The target is a bacterial mRNA interferase toxin of the RelE/StbE family, from a type II toxin-antitoxin system: MKKTIRIIPHKNFTKQLSKQSPKVRTKAQERLHIFMQDPFNRTLNNHALTGKWDGHRSINISGDIRAIYKHSDNNIAIFIAIGSHSSLYR

The starting design is an 86-residue minibinder: SASEAIGRIADEVAEEHADEEDDDLSDEEFARLWAEAERILDELVEEKGWDETDAWRALLMAMAAGGGRFGEAYEELLRRLRALLR

Modelled complex:
Amino acid sequence: MKKTIRIIPHKNFTKQLSKQSPKVRTKAQERLHIFMQDPFNRTLNNHALTGKWDGHRSINISGDIRAIYKHSDNNIAIFIAIGSHSSLYR
Amino acid sequence: SASEAIGRIADEVAEEHADEEDDDLSDEEFARLWAEAERILDELVEEKGWDETDAWRALLMAMAAGGGRFGEAYEELLRRLRALLR
């Protein structure tokens, strides 16, 4: 049976989330809930990153908004950042 | 429900600390606060019979509602969450 993934927000993720619109914040919690059940659900477009974010992964939140995370321990994901594609990859 | 109770507290704390300057907690200090918040939430879920996933989502939204003001706002959020326990 698949285990539920535990999410730990990094301080930066929480700060960036607070700056998103209410609609984006609501969408973010919906996507994180899907992530907790199945991190590779197709709607998330979960994929590894390189360069600046080497060792991290991205999931889609809404429109151009992405959330960046890294795997910590078994079943733990630390979410590092959230924002528009342009803001995350400058 | 978890969403109603936690949401009300989060809105109150955020408004009360709207003028507060950002407090730069270290990554480790923030992680400890989140872990403490999760422990309090686990007790509330058990005591109140809340749905665990809904409670976690409400906690995340509550922590984000602080607008990036982490120190005293987060401490007050935790204090009020604890006060829901009997």

The site on the target spans a strand (R6 to P9), its flanking loop residues, and helical stretches from K11 to S18 and R25 to Q37. It mixes basic and polar side chains with nonpolar ones such as I7, F13, L17, L32 and M36. The binder faces it with helices 2 and 3 and nearby loops. All structures and outcomes here are computed predictions, not laboratory measurements. Every substitution is in the binder, and the starting design is the first running best.

Problem: What happens with L25->D in a loop and M61->Y in helix 3?

Solution: Predicted binding is weaker, and neither substitution is kept. Originally, L25 hydrogen-bonds through its backbone to target K11, and M61 rests against target Q29. The variant cannot be placed reliably on the target, so there are no new contacts to explain the loss.

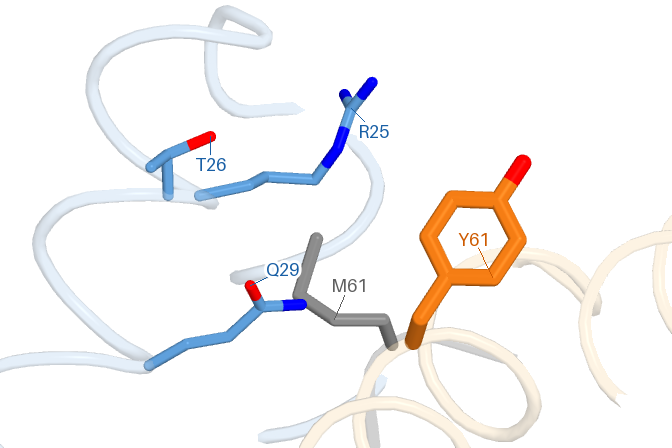
M61->Y is shown with the old side chain in gray, the new one in orange, and target R25, T26 and Q29 in blue. The close-ups each come from a single predicted structure, whose polar contacts are dashed; the discussion ignores those that don't recur across predictions.

Problem: How does L25->Y fare alongside T53->L in helix 3?

Solution: Predicted binding is about the same, so the starting design stays. Y25 retains the backbone hydrogen bond to target K11, which needs no particular side chain, and L53 lies against target H33 as threonine did.

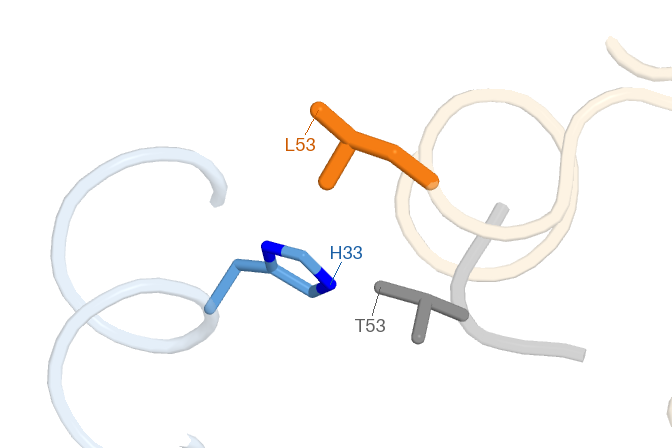
T53->L is shown with target H33.

Problem: What follows from L25->I together with R57->L in helix 3?

Solution: This variant comes out far ahead in the prediction and becomes the running best. I25 keeps the backbone bond to target K11. Where R57 lay against target Q29 and H33, L57 meets L32, H33 and M36, although binder W56 loses contact with target I7. Leucine plausibly suits this largely nonpolar patch better than charged arginine, but the pair does not isolate its effect.

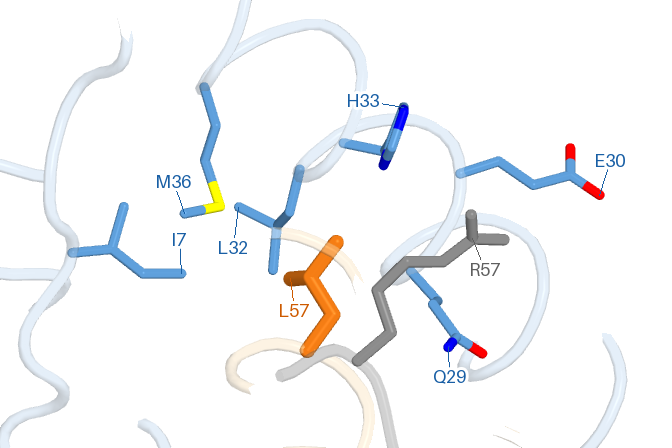
R57->L is shown with target Q29, L32, H33 and M36.

Problem: What is the effect of L57->M and A64->V, both in helix 3?

Solution: The prediction is roughly level with the running best, and the pair is not adopted. M57 preserves leucine's contacts with target L32, H33 and M36 and adds Q29, while V64 touches target L17 and S18 as alanine did. Binder L60 loses target F13. Both substitutions retain nonpolar character, which may be why so little changes.

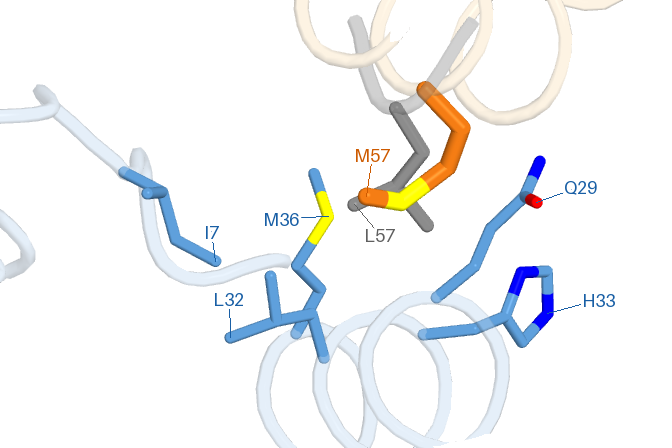
L57->M is shown with target Q29, L32, H33 and M36.

Problem: How does a variant with D22->H in a loop and A58->V in helix 3 compare?

Solution: It is predicted to destabilize the complex greatly and is dropped. D22 grazes target K15, whereas H22 has no lasting contact. Position 58 only brushes target Q29 either way, and binder L60 loses target F13. Removing a negative charge near a lysine may matter, but these contacts do not explain so large a loss.

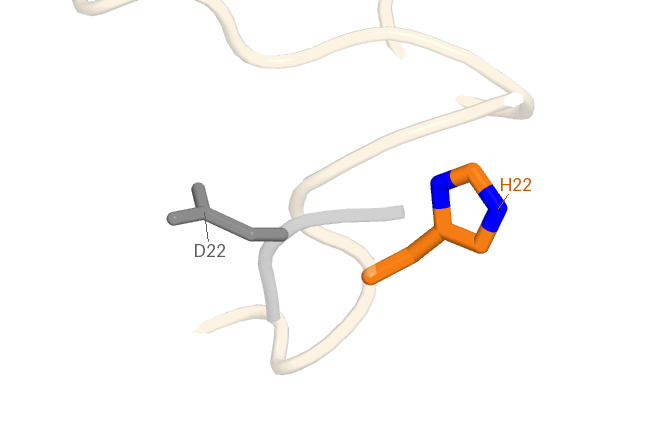
D22->H is shown with the old binder laid onto the new pose and no target residue near enough to draw.

Problem: What do E38->D in helix 2 and L57->K in helix 3 do together?

Solution: Predicted binding is much weaker, so the running best stands. D38 forms a salt bridge with target R6, which E38 only skims. K57, however, touches target Q29 and H33 and gives up leucine's contacts with L32 and M36. This echoes arginine and suggests that a positive side chain at 57 costs more than the new bridge supplies.

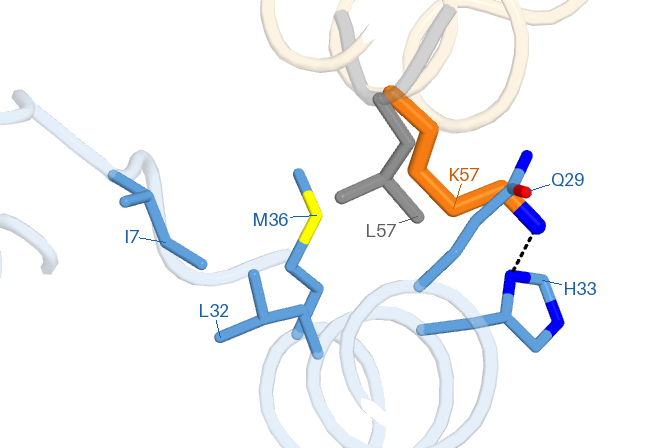
L57->K is shown with target Q29, L32, H33 and M36.

Problem: Where does the combination of I25->T and E38->K land?

Solution: It comes out behind in the prediction and is set aside. T25 maintains the backbone bond to target K11. At 38, a glutamate lightly touching target R6 and I8 becomes a lysine close to R6, making repulsion between positive charges a likely contributor.

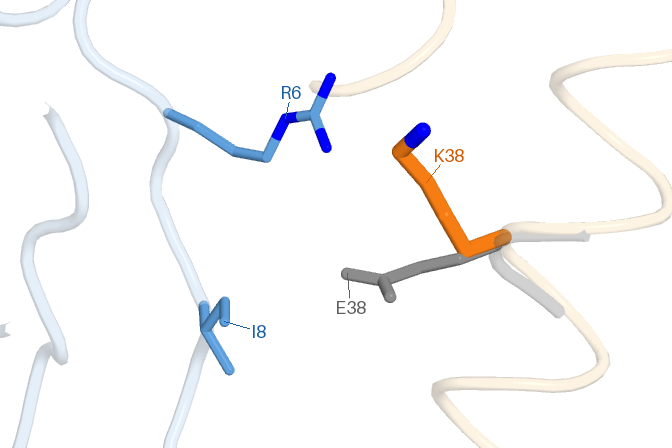
E38->K is shown with target R6 and I8.

Problem: What results from D27->W in helix 2 and G68->T in a loop?

Solution: The pair is predicted to diminish binding sharply, and neither is kept. W27 leans on target H10 in place of aspartate's salt bridge to K11. T68 lacks glycine's backbone hydrogen bond to target K15, perhaps because threonine restricts the loop's shape. Binder W34 gains target I8, while binder F30 loses target T14. The new packing seems a poor exchange for the polar links.

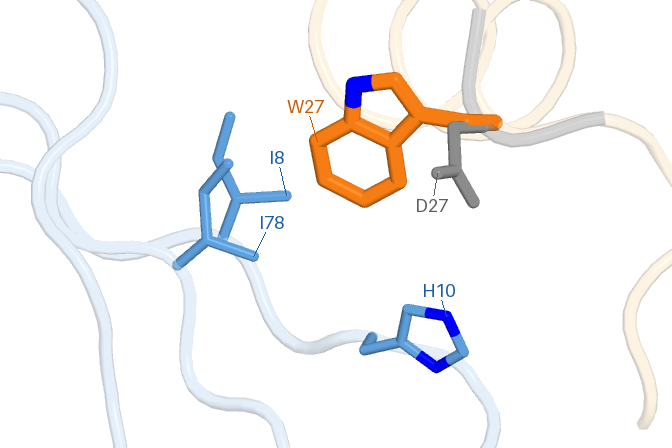
D27->W is shown with target I8, H10 and I78, with the old binder laid onto the new pose.

Problem: How does the complex respond to M61->R and M63->A in helix 3?

Solution: These substitutions are predicted to destabilize it, so both methionines stay. R61 only grazes target Q29, against which M61 rested, and position 63 remains marginal to target T14. Elsewhere, binder W56, L57 and G68 gain contacts with target I7, Q29 and S18, respectively, while binder F30 loses target T14. Extra positive charge may be unwelcome on this basic surface, though shortening residue 63 could also contribute.

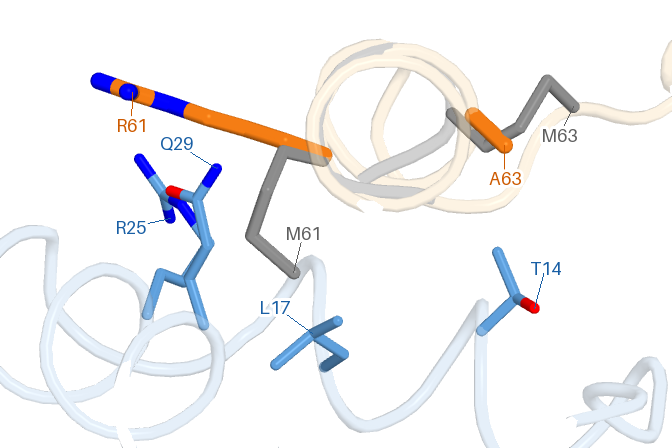
M61->R and M63->A are shown with target T14, L17, R25 and Q29.

Problem: What happens with S26->W in a loop and T53->Q in helix 3?

Solution: Predicted binding is weaker, and the running best is unchanged. Position 26 hardly reaches target K11 with either side chain. T53 sits against target H33 and M36 and hydrogen-bonds to Q37, whereas Q53 retains only the M36 contact. The longer glutamine may put its polar group out of register.

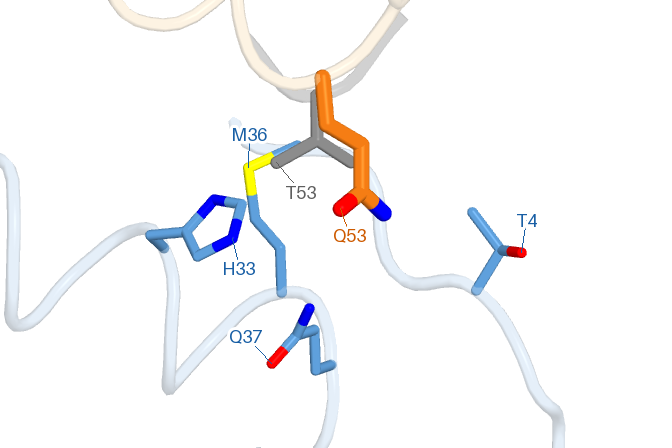
T53->Q is shown with target T4, H33, M36 and Q37.

Problem: How do D27->Y and A64->W fare together?

Solution: The variant comes out far behind in the prediction and is discarded. In the running best, D27 forms a salt bridge with target K11, and A64 nestles against target L17 and S18. No dependable arrangement emerges for the variant, so lost charge pairing and crowding by tryptophan remain conjectures.

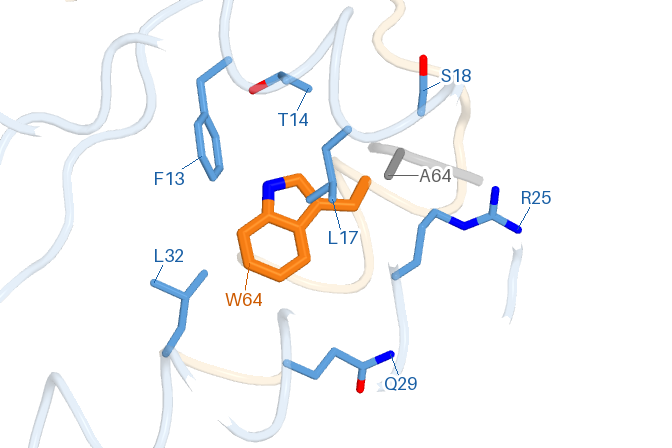
A64->W is shown with target residues including F13, T14, L17 and S18.

Problem: What is the effect of E52->D and L60->N in helix 3?

Solution: They are predicted to diminish binding and are not carried forward. Neither acid at 52 contacts the target consistently. L60 lies against target P9, F13 and L17, but N60 reaches only P9, suggesting that a polar amide covers this hydrophobic patch poorly.

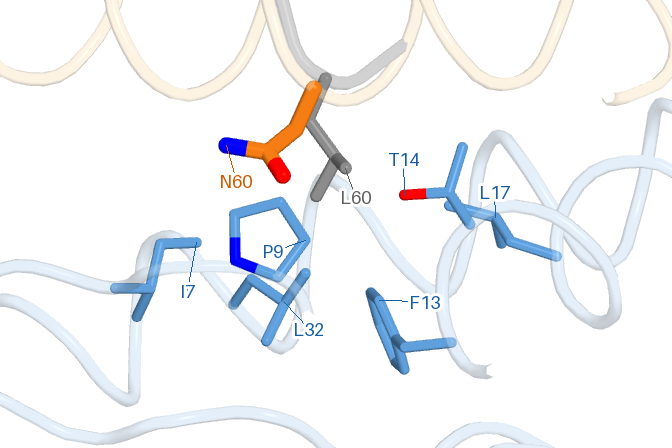
L60->N is shown with target residues including P9, F13 and L17.

Problem: What follows from D54->E and M61->W in helix 3?

Solution: Predicted binding is weaker, so neither is retained. E54 loses aspartate's faint contact with target H33. W61 spreads across target L17, R25, A28, Q29 and L32, where methionine met Q29. The contacts do not explain the loss, and they show that touching more of the target need not improve a design.

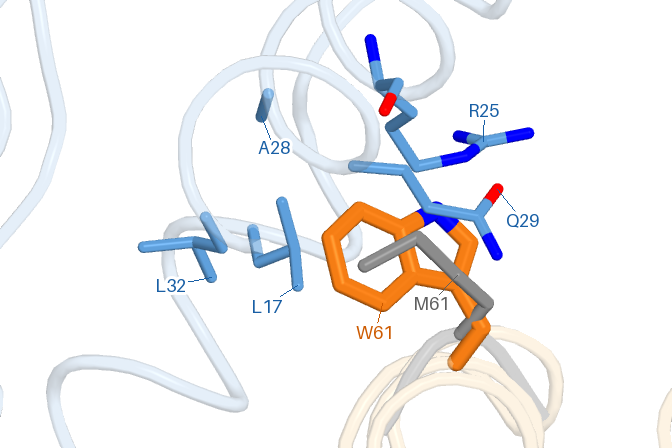
M61->W is shown with target L17, R25, A28, Q29 and L32.

Problem: How does A64->V fare when paired with G66->I, also in helix 3?

Solution: The pair is predicted to boost binding, and both join the running best. V64 keeps alanine's contacts with target L17 and S18 and adds T14. Position 66 has no persistent target contact before or after, but replacing flexible glycine might steady the helix. Since A64->V gave no net gain alongside L57->M, valine cannot take sole credit.

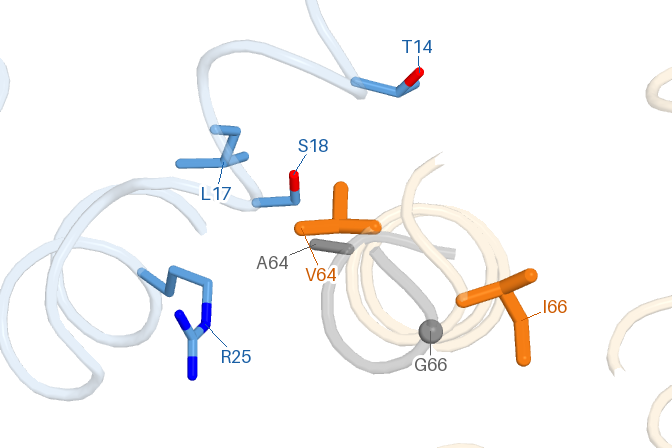
A64->V and G66->I are shown with target T14, L17, S18 and R25.

Problem: What do the loop substitutions I25->L and G67->A do?

Solution: Predicted binding is stronger, making this variant the running best. The restored L25 keeps the backbone bond to target K11. A67 settles against target T14, whereas glycine only skimmed S18. The added methyl group may supply packing and limit loop motion, although its effect is not isolated. The gain comes despite binder D22 and D27 losing salt bridges to target K15 and K11.

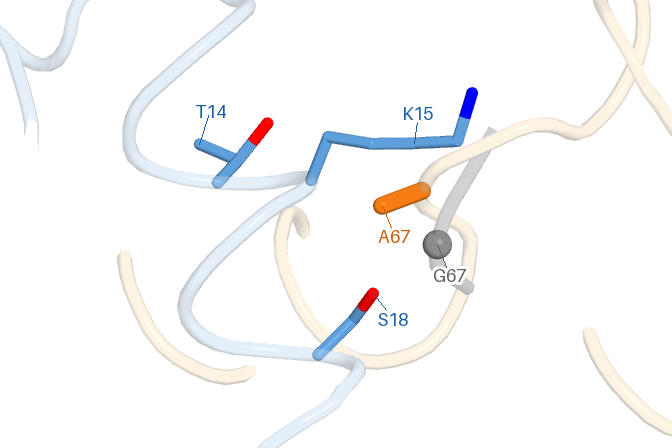
G67->A is shown with target T14, K15 and S18.

Problem: What results from D23->E in a loop and W34->M in helix 2?

Solution: This variant comes out behind in the prediction and is dropped. Position 23 shifts its glancing contact from target K11 to K15, and M34 meets target P9 as tryptophan did. Binder D27 trades its hydrogen bond to target H10 for a salt bridge to K11, and binder L60 gains target I7 and L32. However, binder F30 loses target P9, and binder E38 loses its bridge to target R6. The broad tryptophan ring may help position helix 2 along the strand.

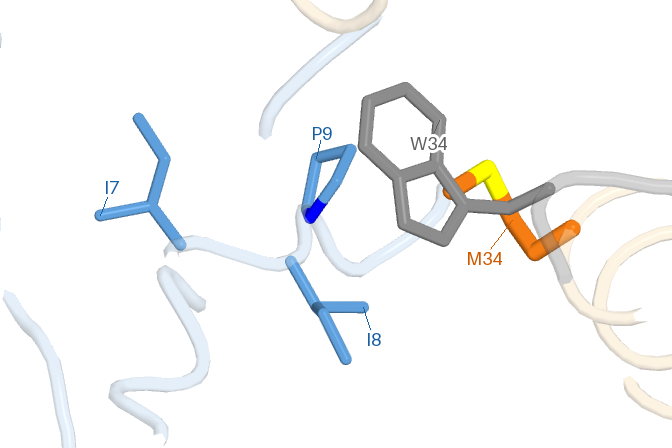
W34->M is shown with target I7, I8 and P9.

Problem: How does the design respond to W56->Q and M63->F in helix 3?

Solution: The substitutions are predicted to stabilize the complex, and both are kept. W56 lay against target I7 and M36, while Q56 lies against R6 and M36 and hydrogen-bonds to the I7 backbone. Position 63 still only brushes target T14. Binder W34 gains target I8, and binder D54 loses a hydrogen bond to target H33. Glutamine may help by satisfying an exposed backbone group on the strand, though F63 could contribute too.

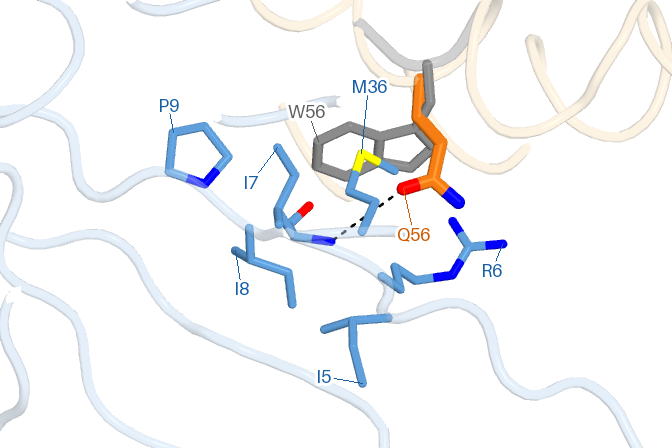
W56->Q is shown with target residues including R6, I7 and M36.

This last variant is the overall best, and it comes out far ahead of the start in the prediction. It carries W56->Q, R57->L, M63->F, A64->V, G66->I and G67->A, and its interface is modelled with confidence.

Final sequence: SASEAIGRIADEVAEEHADEEDDDLSDEEFARLWAEAERILDELVEEKGWDETDAQLALLMAFVAIAGRFGEAYEELLRRLRALLR

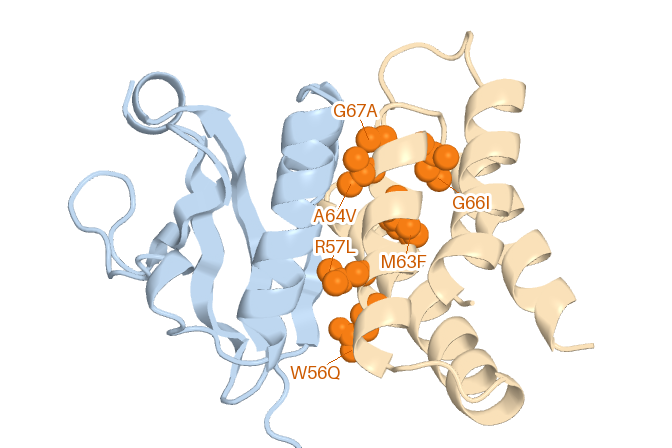
The whole final complex is shown with the target in pale blue, the binder in pale orange, and side chains that differ from the start as orange spheres.

Because the substitutions come in pairs, the preferences of single positions are inferences. The predictions favor a nonpolar face of moderate bulk on binder helix 3: leucine or methionine at 57 for target L32, H33 and M36, leucine at 60 for target P9 and F13, and methionine at 61 for target Q29. Compact V64 and the loop residue A67 cover the surface around target T14, L17 and S18. Polar side chains are favored where they find partners, as T53 does with target Q37 and Q56 with the backbone of target I7.

On helix 2, the predictions favor aromatic F30 and W34 around target P9, with acidic D27 facing target K11, and E38 and D42 facing target R6. Binder position 25 bonds through its backbone and appears to accept several hydrophobic side chains. The predictions argue against positive charge at binder positions 38, 57 and 61, large aromatics at 27, 61 and 64, and a polar residue at 60, and they suggest caution in replacing the binder's loop residues D22 and G68.